# Substitutions in a nanobody designed against a MaoC family dehydratase

Target, a MaoC family dehydratase from an unclassified Saccharopolyspora: MTEAGEQLPEHRIGPVSAEKMKTMSALMRDANPIHFDESAVRALGLGERVINQGPLNQAYVLDMLSRWAGGADRVRGVRLRYLGTVFAGDHLCARGTVREVADEEGRRVAICDVQLDVLGGRTVLSGTATVLLEENR

Starting binder, a 119-residue nanobody: QVQLVESGGGLVQAGGSLRLSCGASGTDFFPILMGWYRQASGKQRELVASIAEEGTTRYADSVKGRFTISRDNAKNTVYLQMNSLKPEDTAVYYCKALTLEWTPLYEYWGQGTQVTVSS

Backbone model:
């Protein structure tokens, strides 16, 4: 049975691909050049490497949650706060811990603390998620 | 939503030093870049120094070697140490923050603090 203190299976990502950022900018119609133009990143004083889109960073956490829950439809909510920048070439790890398990209309719901880390570096996202547990979990 | 509050300005003799501070407040605020701009009377606002969340810095040529920018990411606070001040450094100094969450890039500005360098 799922209990408070349980660690979610880690989800490792990387290296973050500058080519995928270009594709995602086109698909999302996101014209912000920091996602695909190193000259723009330098001109703004943001460093040397292109910067990953916020929604992609969030999706890595959602992927971890969806795999653990047994389906994306069981991820009932996520609130994330940005704490750092993700650059092309970074290696990431999404992590989570069950904070508590509550009963909601006869179904078990896990409240999780979640985060996204740059390996060898810092936490770049943190927050909470609500996951509907499968029966017998 | 976000407020930037500058402090540390004032009157100083040429050759002296000042330290400017700018604190940011507001929920869900993550500045990927913070910095200082200045505007002298009758002139356009110009970049003085900026510092990215990762620590990358930029300086105007006119202040290199004299000014040092730093930031405390835990407090969302940026500092400008200004040494060897000259009368031409006299200006209103504005704090700027640039944010990128999952929305368009937004700029926030403080109300400014006066720096006056006398001969």
């Amino acid at each position: 049975m799922t209990e408070a203190g349980e660690q979610l299976p880690e989800h490792r990502i990387g290296p973050v691909s500058a080519e995928k950022m270009k594709t995602m900018s086109a698909l999302m119609r996101d014209a912000n050049p920091i996602h695909f133009d190193e000259s723009a990143v330098r001109a703004l004083g943001l460093g040397e490497r292109v910067i990953n889109q916020g929604p992609l960073n969030q999706a890595y956490v959602l992927d971890m949650l969806s795999r653990w829950a047994g389906g994306a439809d069981r991820v009932r909510g996520v609130r994330l706060r940005y704490l750092g920048t993700v650059f092309a070439g970074d290696h990431l790890c999404a992590r989570g811990t069950v904070r508590e398990v509550a009963d909601e209309e006869g179904r078990r719901v896990a409240i999780c603390d979640v985060q996204l880390d740059v390996l060898g570096g810092r936490t770049v996202l943190s927050g909470t998620a609500t996951v509907l547990l499968e029966e017998n979990r | 939503q976000v407020q930037l509050v500058e402090s540390g300005g004032g009157l100083v003799q040429a050759g002296g030093s000042l330290r400017l501070s700018c604190g940011a407040s507001g929920t869900d605020f993550f500045p990927i870049l913070m910095g200082w701009y200045r505007q002298a009377s009758g002139k356009q606002r110009e970049l003085v120094a900026s510092i990215a969340e990762e620590g990358t810095t930029r300086y105007a040529d006119s202040v290199k070697g004299r000014f040092t920018i730093s930031r405390d990411n835990a407090k969302n606070t940026v500092y400008l140490q200004m040494n060897s001040l000259k009368p031409e450094d006299t200006a209103v100094y504005y704090c700027k923050a640039l944010t990128l969450e999952w929305t368009p890039l937004y700029e926030y500005w403080g109300q400014g603090t006066q720096v006056t360098v006398s001969s």

In the starting model, the binder's CDR1 and CDR2 loops meet target residues A43 to G47 and Y82 to F87, with CDR2 also reaching target R122. CDR3 lies against target I34 and P55. Numbering is sequential along each chain and follows no antibody scheme.

All structures and binding changes here are computed, and none is measured in the laboratory. Each variant is built on the incumbent, the best design so far, and compared with it.

## CDR1 and the neighboring CDR2 loop

Carrying I to V at position 32 and L to N at position 33, the binder is predicted to attach less firmly. Both original side chains rest against target L46, whereas the variant cannot be placed reliably. Shrinking one and making the other polar plausibly weakens this hydrophobic contact, though their effects cannot be separated.

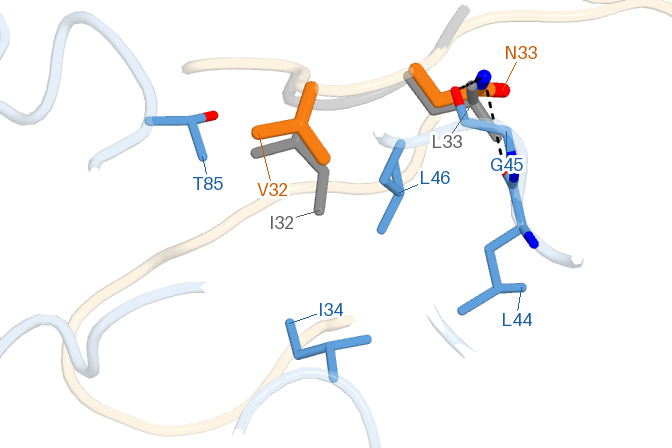
Binder I32V and L33N near target I34, L46 and T85, with old side chains gray, new ones orange and target residues blue. Dashes in these pictures mark polar contacts in a single prediction; a bond that most other predictions lack is treated as absent in the text.

Predicted affinity after P to F at position 31 and E to R at position 54 is improved. Position 31 has no stable target contact with either residue. Binder R54 keeps the glutamate's contact with target F87 and adds a hydrogen bond to the target T85 backbone and a salt bridge to target D90. Binder D28 also gains a backbone hydrogen bond to target R81. Charge complementarity with D90 is a likely contributor, but this variant does not isolate it. Both substitutions enter the incumbent.

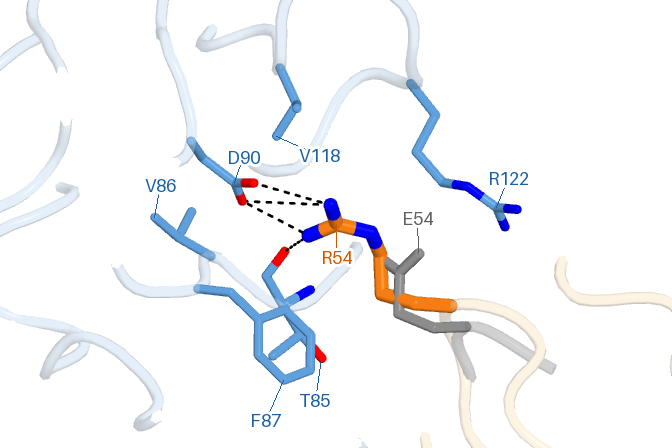
Binder E54R beside target T85, F87 and D90.

Computed affinity following F to V at position 30 and I to A at position 32 turns out lower. Binder F30 covers target Y82, L83 and G84, while valine retains only the L83 contact and forms a main-chain hydrogen bond with Y82. Binder A32 merely grazes target L46 and T85, and binder D28 and T56 lose interactions as well. Reduced hydrophobic burial may explain the decline.

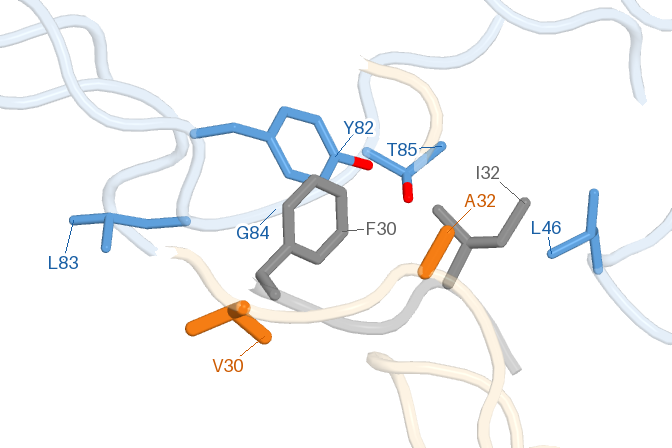
Binder F30V and I32A with target L46, Y82, L83 and G84.

Combining I to L at position 32, L to Y at position 33 and T to V at position 56 is expected to hurt binding. The binder shifts: positions 32 and 33 leave target L46 for T85 and L44, respectively, and position 56 moves from target G47 to G45. Binder A52 also loses L46, binder E53 loses its bond to the target T85 backbone, and binder R54 approaches the like-charged target R122. New CDR3 contacts with target Y82 apparently do not compensate.

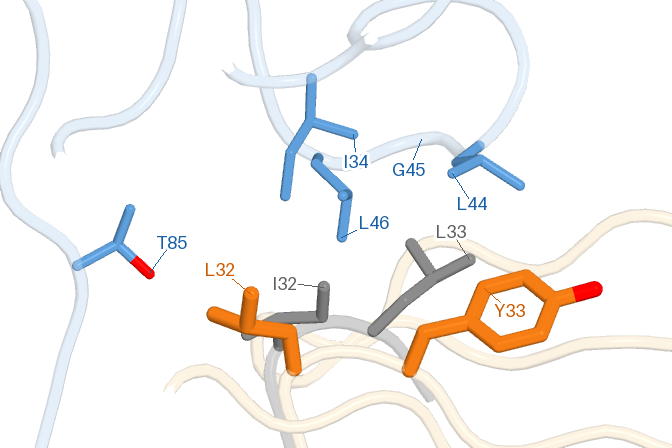
Binder I32L and L33Y near target L44, L46 and T85.

The modelled effect of F to V at position 30 alone is a reduction in binding. Valine again bonds to the target Y82 backbone and touches L83, without the ring's wider coverage. Contacts also rearrange elsewhere, with binder A52 and T56 leaving target L46 and G47. This substitution therefore lowers predicted binding even with binder I32 intact.

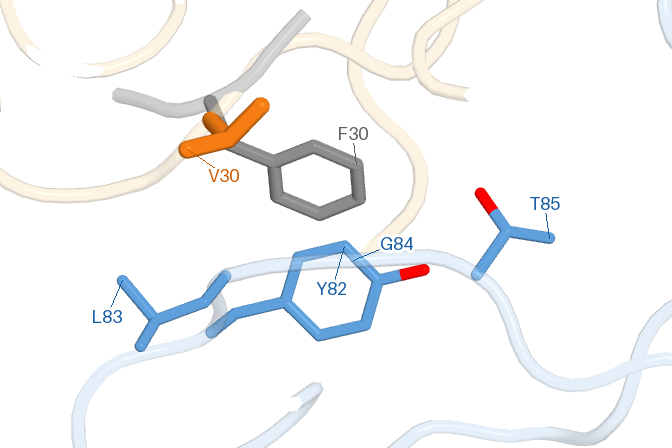
Binder F30V against target Y82 to T85.

When introduced into the incumbent, F to T at position 30 is predicted to impair binding. Threonine touches target L83 and hydrogen-bonds to the backbones of Y82 and L83, while binder I32 gains contact with Y82. These polar bonds seem a poor exchange for a broad aromatic surface.

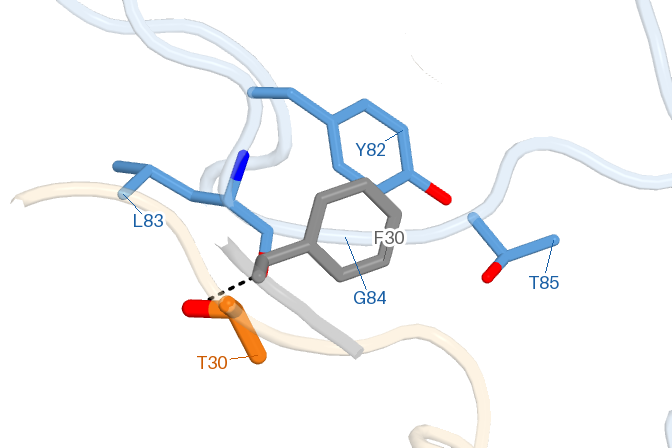
Binder F30T against target Y82 to T85.

With D to E at position 28, the binder is expected to attach about as firmly as before. Aspartate forms a salt bridge and a backbone hydrogen bond with target R81, which glutamate only brushes. That pairing appears to contribute little, and the incumbent keeps D28.

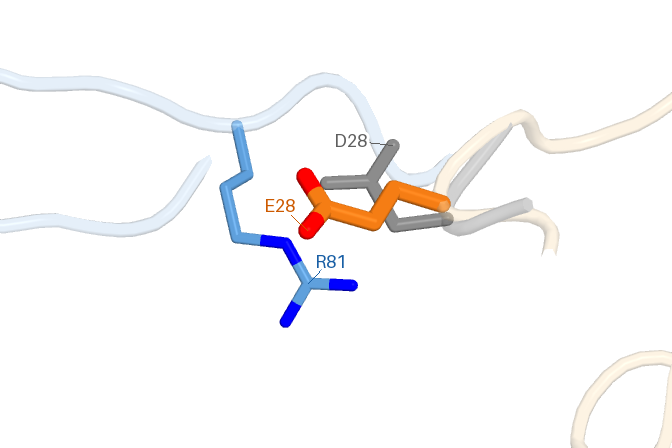
Binder D28E beside target R81.

## The target loop from G45 to E48

Predicted affinity after T to Y at position 56 is improved. Threonine touches only target G47, whereas tyrosine extends along G45 to E48 and hydrogen-bonds to E48. Binder F30 also gains contact with target T85. Glycines leave the loop's backbone exposed, which probably suits a flat ring with a polar tip. Y56 is carried forward.

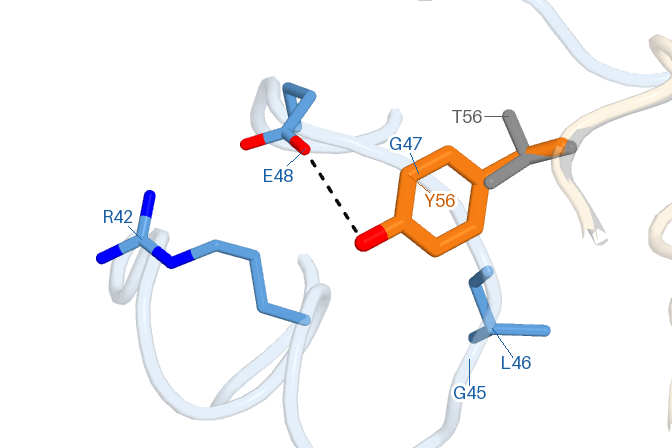
Binder T56Y along target G45 to E48.

Computed affinity following Y to R at position 56 turns out lower. Arginine skims target G45 and G47, losing the tyrosine's close fit and its bond to E48. No salt bridge to E48 appears, suggesting that ring shape matters more here than opposite charge.

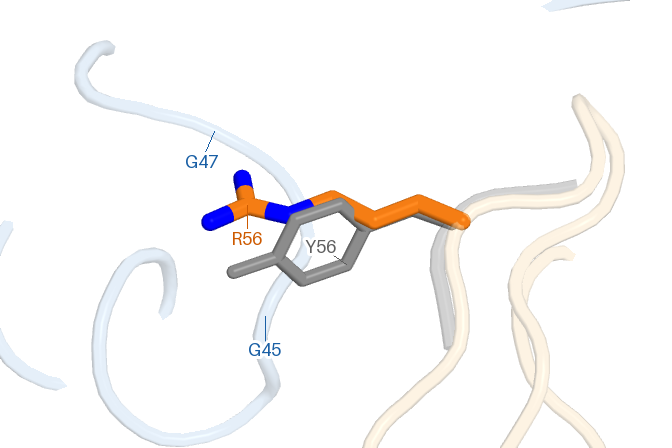
Binder Y56R near target G45 and G47, with the old binder superimposed on the new pose.

## Contacts across the CDRs

Together, L to D at position 33, L to M at position 100 and T to F at position 103 are predicted to hurt binding severely. The original residues contact target L46, contact target I34 and hydrogen-bond to target D30, respectively. The variant has no dependable binding arrangement. A charge beside L46 and a ring in place of a hydrogen-bonding hydroxyl are both plausible causes.

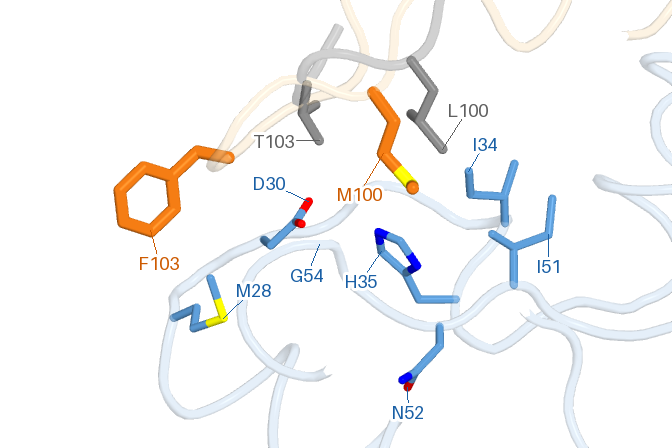
Binder L100M and T103F near target D30, I34 and H35.

The modelled effect of F to H at position 30, A to N at position 52 and Y to N at position 56 is a large reduction in binding. In the incumbent, these positions meet target Y82 to T85, L46, and G45 to E48, respectively. The variant's placement is uncertain, so its contacts are uninformative. Making all these surfaces more polar at once may be too costly.

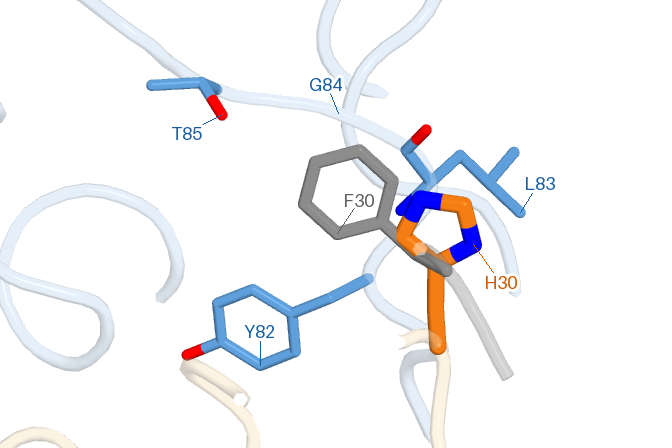
Binder F30H beside target Y82 to T85.

When introduced alone, R to N at position 54 is expected to impair binding. Asparagine retains target F87 but loses the D90 salt bridge and the T85 backbone bond, and binder F30 also loses target T85. This supports a role for arginine's reach and charge in the earlier paired gain.

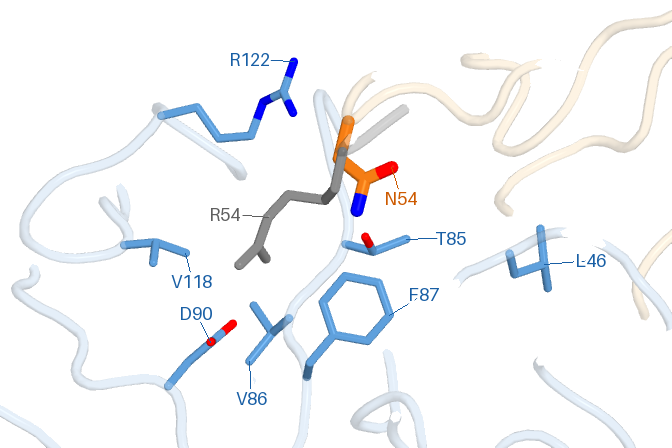
Binder R54N with target T85, F87 and D90.

Carrying I to K at position 32, the binder is predicted to attach far less firmly. Isoleucine lies against target L46, while the lysine variant yields no trustworthy complex. The likely cost is burying a charge at a hydrophobic contact.

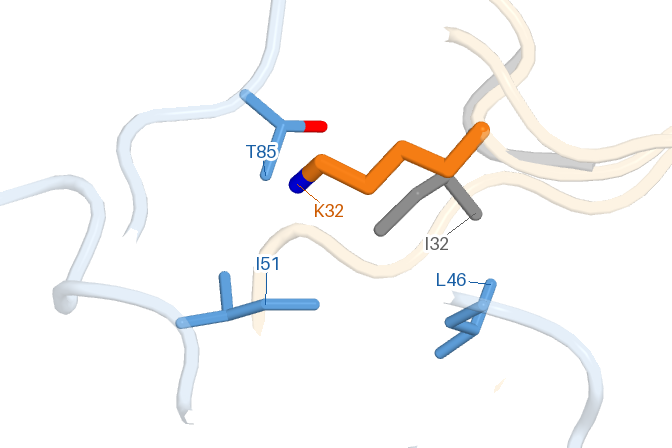
Binder I32K near target L46, I51 and T85.

Predicted affinity after F to V at position 30, now in the Y56 background, is reduced. Phenylalanine spans target Y82 to T85, and valine reaches only L83. The improved CDR2 contact does not appear to make the ring dispensable.

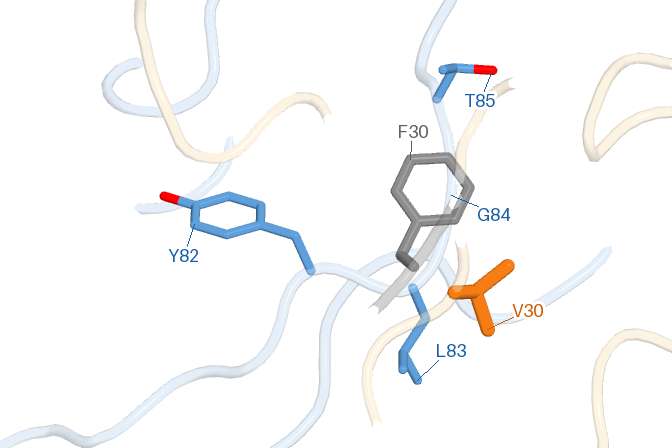
Binder F30V, in the Y56 background, against target Y82 to T85.

Computed affinity following E to Q at position 53, E to D at position 101 and T to G at position 103 turns out lower. Binder E53 hydrogen-bonds to the side chain and backbone of target T85 and forms a salt bridge with target R122. Glutamine trades these for a bond to the target L83 backbone. Binder G103 loses the threonine's bond to target D30, and position 101 goes from no stable contact to a marginal one with target Y82. Either polar loss could be responsible, despite added contacts from binder L33 and W102.

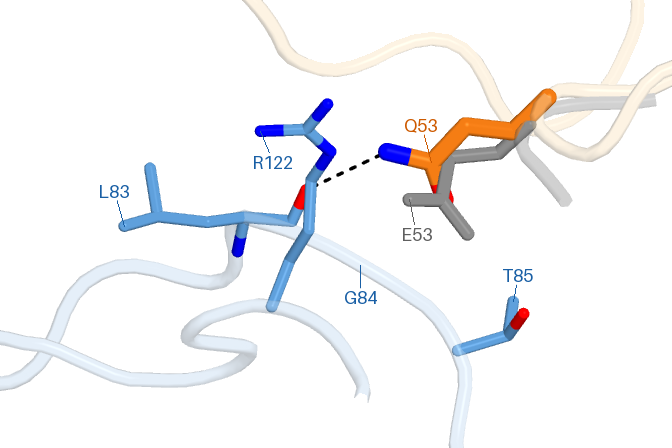
Binder E53Q with target L83, T85 and R122.

## CDR3 and its surroundings

The L to F change at position 100 is predicted to be roughly neutral. Leucine touches target I34, whereas phenylalanine touches target I51 and G54. One nonpolar contact seems to replace another, and L100 stays.

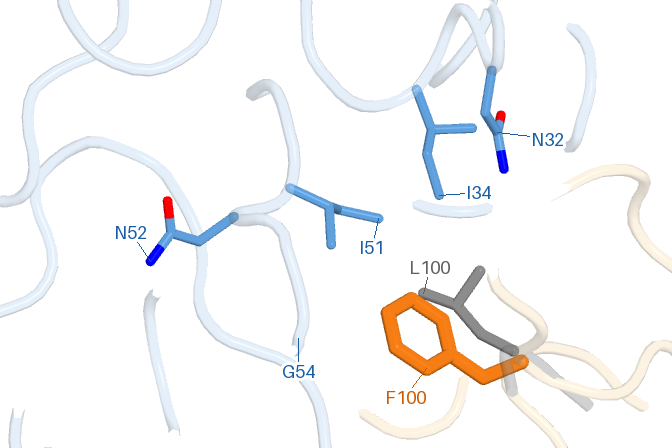
Binder L100F among target I34, I51 and G54.

The modelled effect of W to G at position 102 is also about neutral. Tryptophan lies against target M28 and P55, while glycine makes only faint contact with target Y82. The contacts do not explain why losing so large a side chain costs so little. The incumbent retains W102.

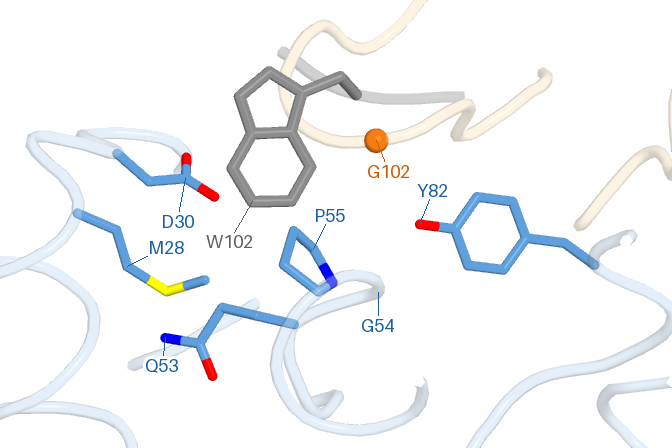
Binder W102G near target M28, P55 and Y82.

When introduced together, F to Y at position 29, R to K at position 58 and P to Q at position 104 are expected to improve binding. Position 29 has no stable target contact before or after. Binder K58 keeps the arginine's hydrogen bond to the target A43 backbone but loses G45. Binder Q104 bonds to target D30, where proline had no steady contact, and binder W102 gains target G54 and Q58, including a main-chain bond to G54. A better-seated CDR3 may account for the gain, but no substitution is isolated. All three are kept.

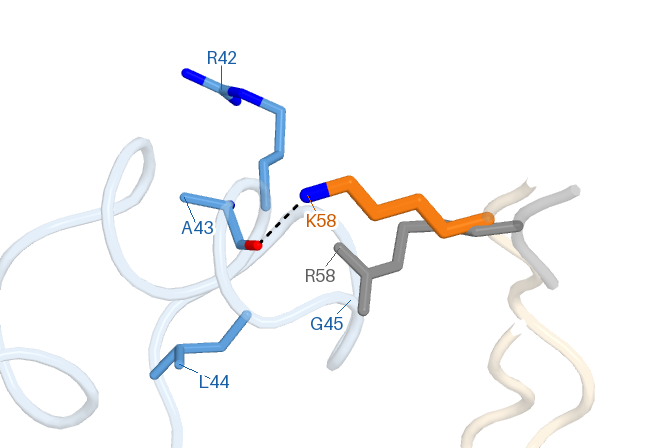
Binder R58K beside target R42 to G45.

## What the target favors

This last variant is the best overall, with a confidently modelled interface and much stronger predicted binding than the starting design. It differs from the start by Y29, F31, R54, Y56, K58 and Q104.

Final binder: QVQLVESGGGLVQAGGSLRLSCGASGTDYFFILMGWYRQASGKQRELVASIAERGYTKYADSVKGRFTISRDNAKNTVYLQMNSLKPEDTAVYYCKALTLEWTQLYEYWGQGTQVTVSS

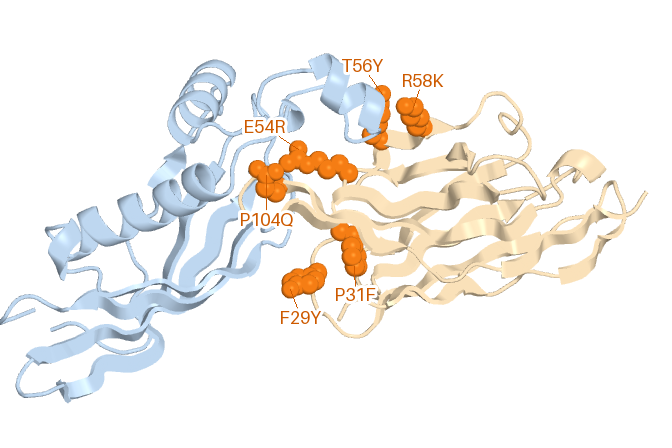
The final complex, with the target pale blue, the binder pale orange and side chains that differ from the start as orange spheres.

The predictions favor aromatic rings on two stretches of the target: binder F30 over L83 to T85, and binder Y56 along G45 to E48. Between them, they favor nonpolar side chains around target L46, supplied by binder I32, L33 and A52, although only position 32 is tested alone. They also favor a long, positive side chain at binder position 54, reaching target D90 and the T85 backbone.

Less certain, because it rests on combined substitutions, is the preference for binder E53 against target T85 and R122, and for hydrogen-bond donors at binder positions 103 and 104 facing target D30. Binder positions 28, 100 and 102 tolerate the replacements tried.

The predictions argue against small side chains at binder position 30, arginine at 56, a short neutral residue at 54 and, most strongly among single substitutions, lysine at 32 beside target L46.